Changing a minibinder against quinol monooxygenase YgiN

The target is quinol monooxygenase YgiN from the Telluria group.

Target sequence: MLAESTAVPHLLLRHVVLFAFKNDAPADAVDAVVAGFAKLPDAIPGIVGYETGTNVSPEGLNDGYTHCFMLTFSSAEARDDYLNHPAHVRFVKTLASCLERSLVIDYWAQQRPGPEEEQARILASVS

Starting minibinder, 83 residues: RRRRAGLSTPEEAFRELVRAARRGNPRDLEEVIEEAKEFSPEEKREFRRLTERAIERLRRRGGRGARIADILRSALVLALGGV

Predicted starting complex, target first:
Amino acid sequence: MLAESTAVPHLLLRHVVLFAFKNDAPADAVDAVVAGFAKLPDAIPGIVGYETGTNVSPEGLNDGYTHCFMLTFSSAEARDDYLNHPAHVRFVKTLASCLERSLVIDYWAQQRPGPEEEQARILASVS
Amino acid sequence: RRRRAGLSTPEEAFRELVRAARRGNPRDLEEVIEEAKEFSPEEKREFRRLTERAIERLRRRGGRGARIADILRSALVLALGGV
């Protein structure tokens, strides 16, 4: 009997948020939104990853979206808890004065294996 | 969960959202937001479409129109969980 190998990794849930701010949004209001979003991982349990950045895509296809936030959850329940959490609700209310649009994509992260990882998998399958 | 009368379709919810925003009534806004959270994905897309068209028209008018448009945008963000 084979010993149980490492468990198949759970797919992580990515919650990707794009913001387009109003043309007249003050820079300090935008900075406050970025800082406020960055506090949510400390205030809300279940966020296992947090990345953010500004849009530097050169193709002319940005549709006004300047900021991206990617949160990572280990489950859909953690994502749902985040959406209903009081800290999240308070943060969302702060966006009214400066946010023009948002776009949200949630997906289960899938990884393409590297060449060495693929070779190891093939070799394991013939033993 | 039982849907509230007058808010059961995206069109009805949209009309009530605009009326609540014009009146500046926070309770009525919250009622629409809570009902819209329960819409199916297709219903949410229609609610968003209607509301975004109204936001665009109101902003072109400026002044009070722009303030109402800001209220509608905030409500969309809250209803659709867009962050």

All structures and binding effects described here are computed, not measured.

The first variant is D70K/R73V, in the binder's fourth helix. In the starting design, D70 forms a salt bridge with target K22, while R73 rests against target E100 and hydrogen bonds to its backbone. The prediction is a regression from the start, with no reliable bound pose. Putting a lysine opposite K22 plausibly turns attraction into repulsion, though losing the arginine may also matter.

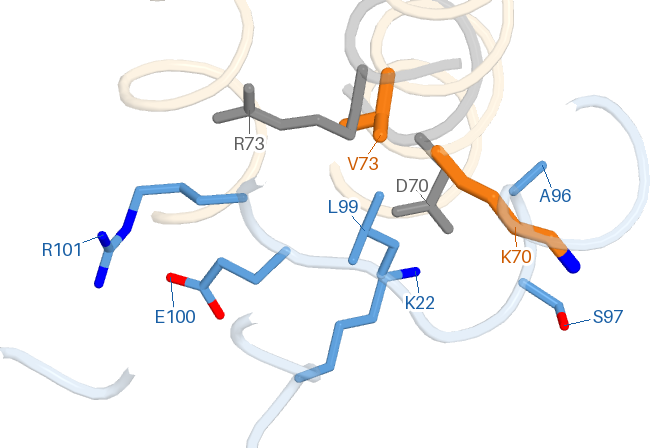
D70K and R73V near target K22 and E100, with old side chains in gray, new ones in orange and target residues in blue. Throughout, dashed lines are the polar contacts of just the one model drawn; the description keeps to bonds found in a majority of the models.

The starting design remains the current lead. D70S/V77P changes the same aspartate along with binder V77, which sits against target L99. I'd call this a loser for predicted binding, and the binder's placement becomes uncertain. Serine cannot form a salt bridge and proline may distort the helix, so either could be responsible.

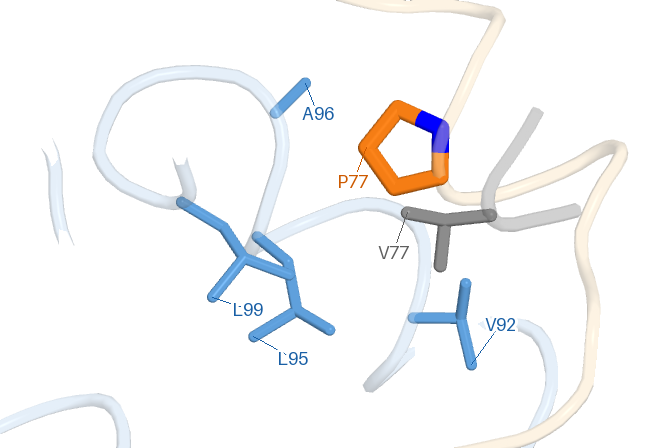
V77P beside target V92, L95, A96 and L99.

R73N/L78P replaces the arginine at target E100 and the fourth-helix leucine that lies against target V92 and K93. The pair is likely a setback for modelled binding. No convincing complex emerges, perhaps because proline removes both the leucine's nonpolar reach and a backbone hydrogen bond within the helix.

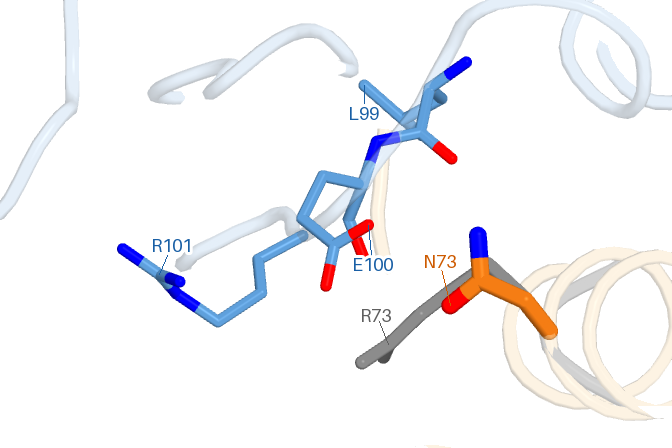
R73N laid onto the earlier design's pose, near target L99, E100 and R101.

D70Y/L78A changes the binder's partner for target K22 and its contact with target V92 and K93. It is worth a look because it impairs predicted binding. There is no dependable pose to inspect, but tyrosine lacks the negative charge and alanine offers much less surface than leucine.

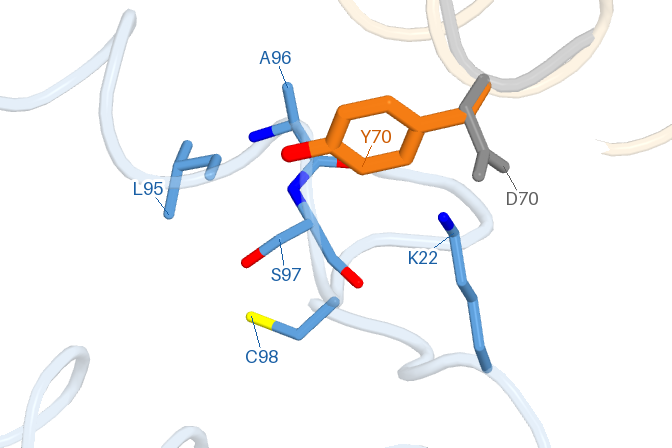
D70Y laid onto the earlier design's pose, near target K22, A96 and S97.

R73Y/G81F puts aromatic rings in place of the arginine at target E100 and a glycine in the binder's tail that has no lasting target contact. This variant is expected to bind more weakly than the current lead. Its pose is unresolved, so crowding by either ring is only a guess.

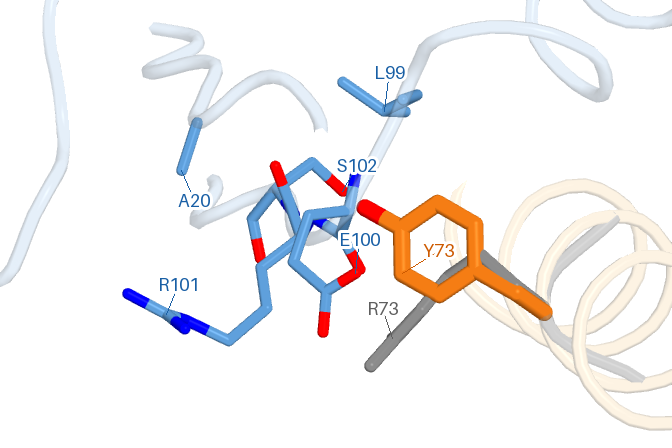
R73Y laid onto the earlier design's pose, near target L99, E100, R101 and S102.

R48H/R59E moves to the binder's third helix. R48 has no regular partner on the target, while R59 forms a salt bridge with target E100 and lies near the similarly charged target K22. The computed result is a regression, without a clear binding position. A glutamate at 59 could repel E100, although that change is not tested alone.

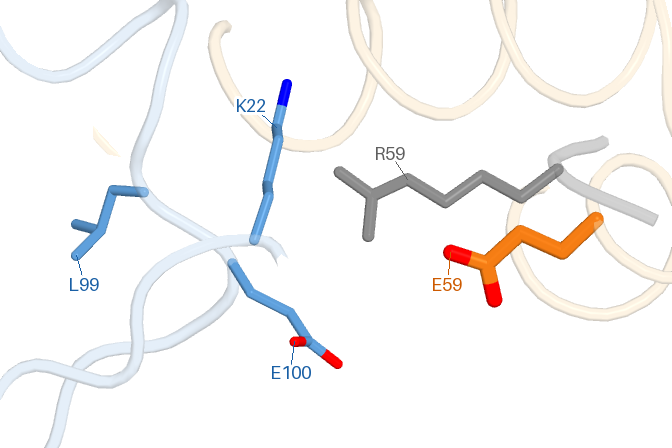
R59E with target K22, L99 and E100.

R73P/L78I returns to the arginine that hydrogen bonds to the backbone of target E100 and the leucine against target V92 and K93. I'd call it neutral for predicted binding, and it is not carried forward. Binder P73 still touches E100 but loses the hydrogen bond, and I78 only grazes V92. Binder D70 gains a backbone hydrogen bond with target K22, which may compensate. In this pairing, at least, the arginine is dispensable and the helix tolerates a proline.

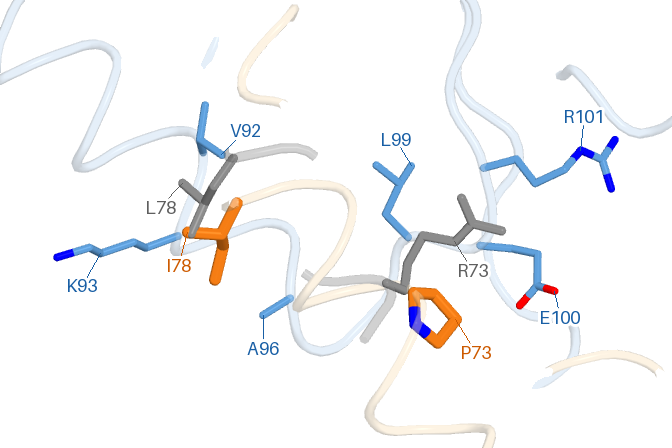
R73P and L78I with target V92, K93 and E100.

L78V/V83H changes that leucine together with the binder's terminal valine. V83 nestles among target V17, F19, H88, V92 and L95, while its backbone hydrogen bonds to target H15 and Y82. The prediction points to a setback, with no trustworthy pose. A polar histidine probably suits this mostly nonpolar pocket poorly, and valine at 78 may be too short.

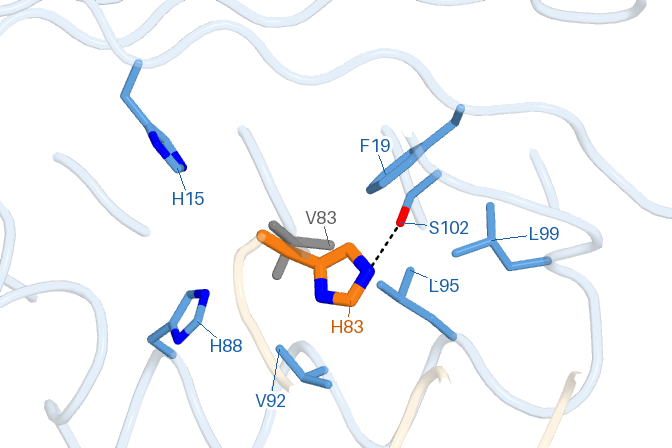
V83H among target H15, F19, H88, V92 and L95.

D70T/L78Y again replaces the aspartate paired with target K22 and the leucine beside target V92 and K93. This one weakens modelled binding and leaves the complex poorly defined. Threonine gives up the charge pair, and tyrosine may be too bulky, but the two effects cannot be separated.

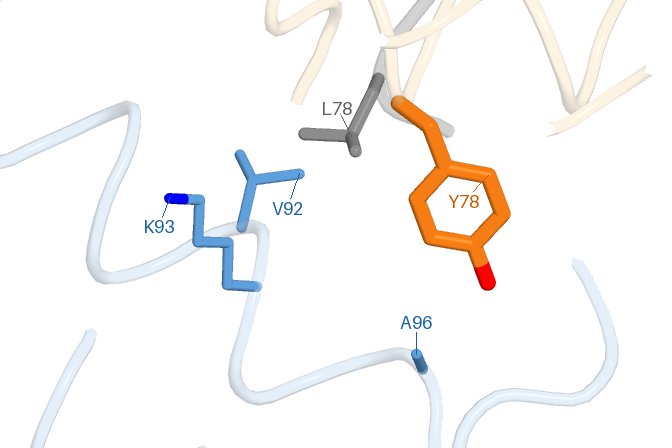
L78Y next to target V92, K93 and A96.

S74A/V77I makes small changes in the fourth helix, where S74 touches target A96 and V77 touches target L99. This binder is predicted to bind more strongly and becomes the current lead, carrying both changes forward.

A74 now rests against target K93, and I77 reaches target V92. Binder R59, D70 and L78 gain packing with target K22, S97 and V89 respectively, while R73 loses its packing against target E100. Alanine favors a helix more than serine does, and isoleucine adds nonpolar surface, so either or both may help seat the helix.

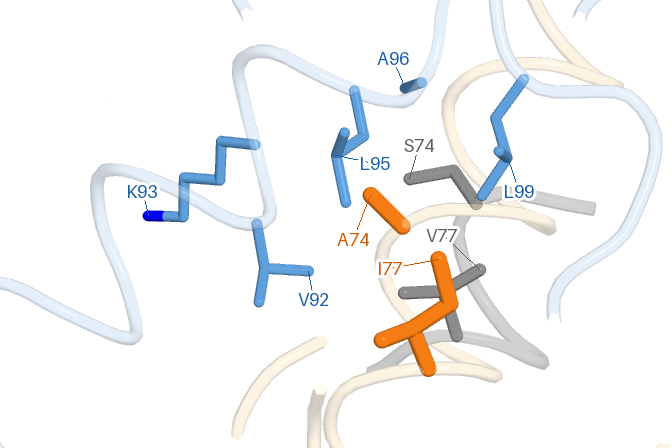
S74A and V77I with target V92, K93, A96 and L99.

D70K/A74R puts positive charges where binder D70 meets target K22 and S97, and where A74 meets target K93. The calculation gives a regression from the current lead and no credible docked arrangement. Both new side chains would face a target lysine, making repulsion a reasonable explanation.

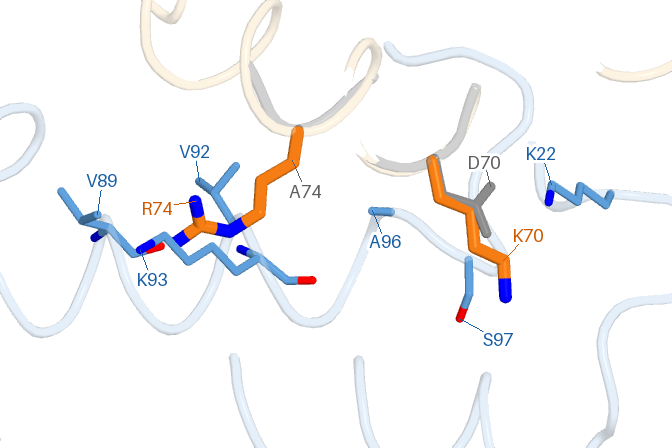
D70K and A74R laid onto the earlier design's pose, near target K22, K93 and S97.

G81S/V83H alters the binder's tail. In the current lead, G81 brushes target L83, while V83 lies against target V17, F19 and F91 and makes backbone hydrogen bonds to target H15, Y82 and H88. I'd call this a loser by a wide margin for predicted binding, with no settled pose. Histidine at 83 again looks suspect, though serine could also restrict a backbone shape that glycine allows.

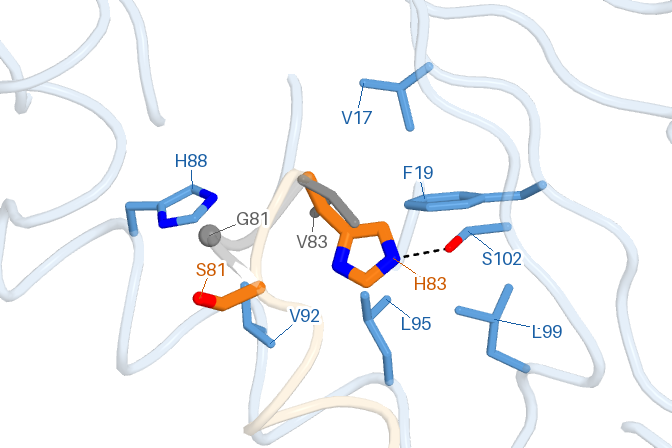
G81S and V83H near target V17, F19, H88 and V92.

R59V/D70G changes two charged binder residues. R59 pairs with target E100, hydrogen bonds to the backbone of target L99 and lies against target K22, while D70 pairs with K22 and touches target S97. This is likely a large setback for computed binding. The binder can no longer be placed reliably, which fits the idea that these salt bridges help orient it.

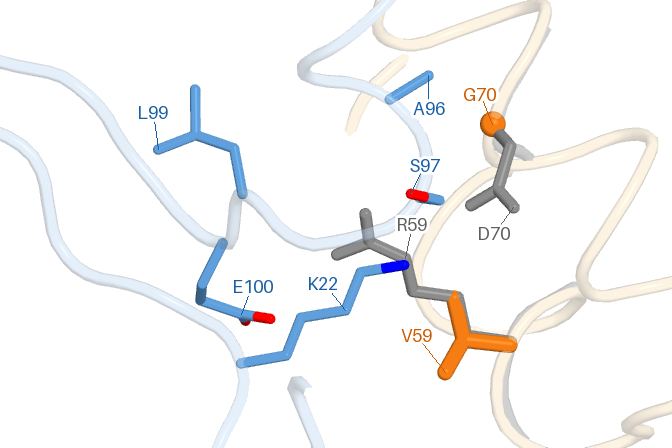
R59V and D70G with target K22, S97, L99 and E100.

I55K/D70E changes a third-helix isoleucine with no consistent target contact, along with the aspartate at target K22 and S97. It is worth a look because it greatly improves predicted binding, and both changes enter the current lead.

K55 forms a new salt bridge with target E100, and E70 keeps the one with K22. Binder R59 no longer sits against K22, while binder R73 now does, despite the like charge, and gains a hydrogen bond to the backbone of target A96. Binder I77 loses contact with target V92. The gain could come from the added charge pair, glutamate's longer reach or both.

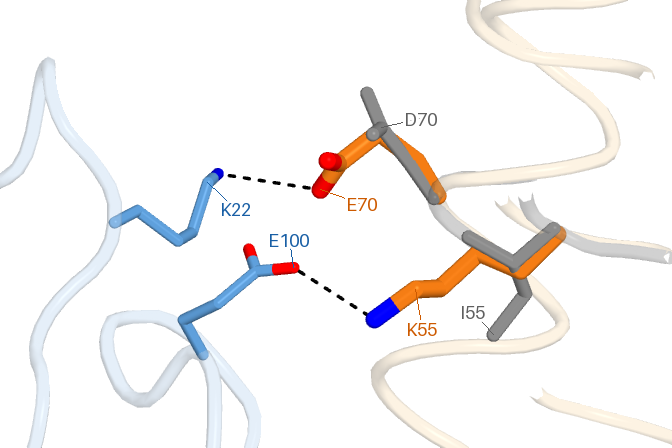
I55K and D70E with target E100 and K22, with the old binder laid onto the new pose.

L7M/G81P changes two binder loop residues: L7 has no persistent target contact, and G81 now just skims target V92. The variant is expected to bind more strongly, so it becomes the current lead with both changes. P81 sits against V92, M7 still has no regular target partner, and binder V83 loses its packing with target F91 and L95. Proline may add nonpolar contact while stiffening the tail, but a contribution from methionine cannot be excluded.

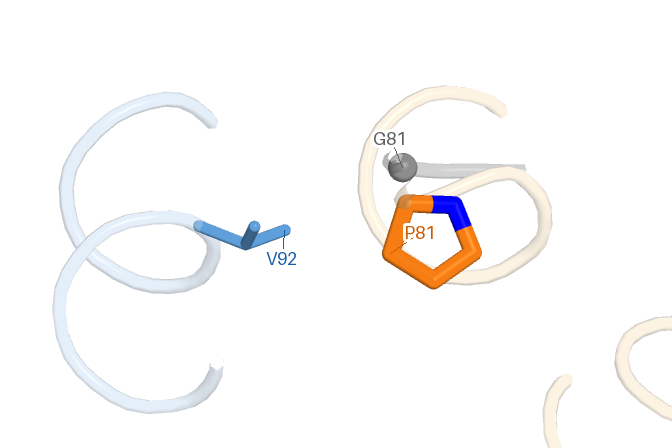
G81P beside target V92.

R73Y/V83Y introduces two tyrosines. Binder R73 lies against target K22 and E100 and hydrogen bonds to the backbones of target A96 and L99. V83 touches target V17 and F19, with its backbone bonded to target H15 and Y82. The prediction is a large regression from the current lead.

Y83 keeps the valine's contacts and adds target V92, L95, L99 and S102. However, Y73 retains only the packing against E100, and binder K55 loses its salt bridge. The lost polar interactions may outweigh the added packing, or the larger terminal residue may push the binder out of position.

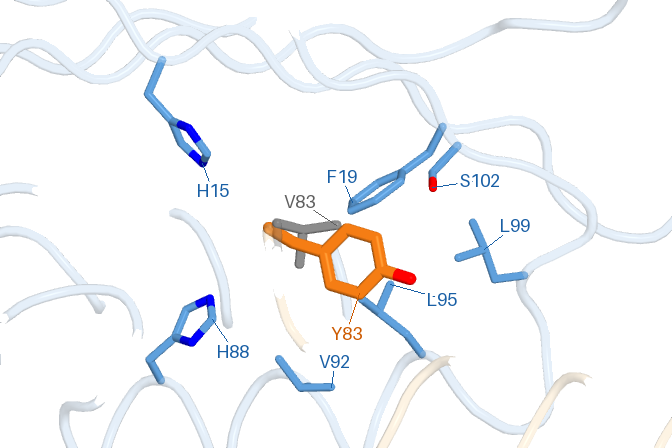
V83Y among target H15, F19, V92, L95, L99 and S102.

E70Y/I77F replaces the glutamate paired with target K22 and the isoleucine now resting against target L95, A96 and L99. The pair is likely a major setback for predicted binding, and no well-defined complex results. Tyrosine removes the charge, and phenylalanine may be too large for a spot that accepts valine and isoleucine.

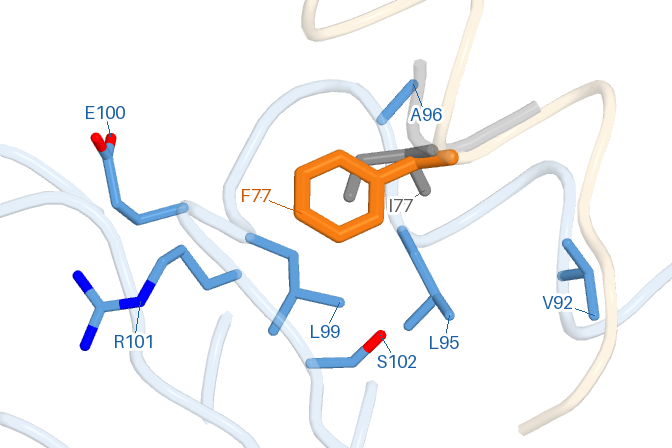
I77F near target V92, L95, A96 and L99.

The best design overall carries L7M/I55K/D70E/S74A/V77I/G81P. It is predicted to bind far better than the start, and its interface is modelled with confidence.

Final sequence: RRRRAGMSTPEEAFRELVRAARRGNPRDLEEVIEEAKEFSPEEKREFRRLTERAKERLRRRGGRGARIAEILRAALILALPGV

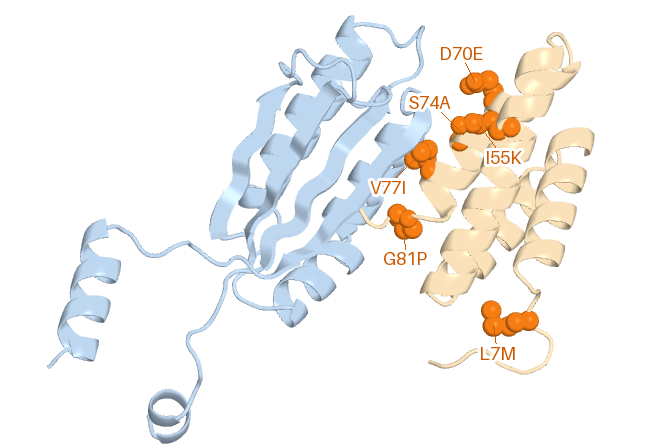
The whole final complex, with the target in pale blue, the binder in pale orange and side chains that differ from the start as orange spheres.

The predictions favor a binder that matches the charges of target K22 and E100. That means an acid at binder position 70, glutamate in the best design, and positive side chains at 55 and 59. Every variant that removes the acid at 70 fares worse, although each also carries another change. Binder R73 adds hydrogen bonds to the target's backbone, and of its replacements only proline, paired with L78I, holds level.

Along the target's surface from V92 to L99, the predictions favor modest nonpolar side chains on the binder: alanine at 74, isoleucine at 77, leucine at 78 and proline at 81. A compact valine at 83 fits against target V17 and F19 while its backbone bonds to target H15 and Y82.

With the caution that all changes come in pairs, the predictions argue against positive charge at binder positions 70 and 74, negative charge at 59, proline at 77 or 78, and histidine at 83. They also disfavor large aromatic rings along the fourth helix and tail, even where a ring touches more of the target.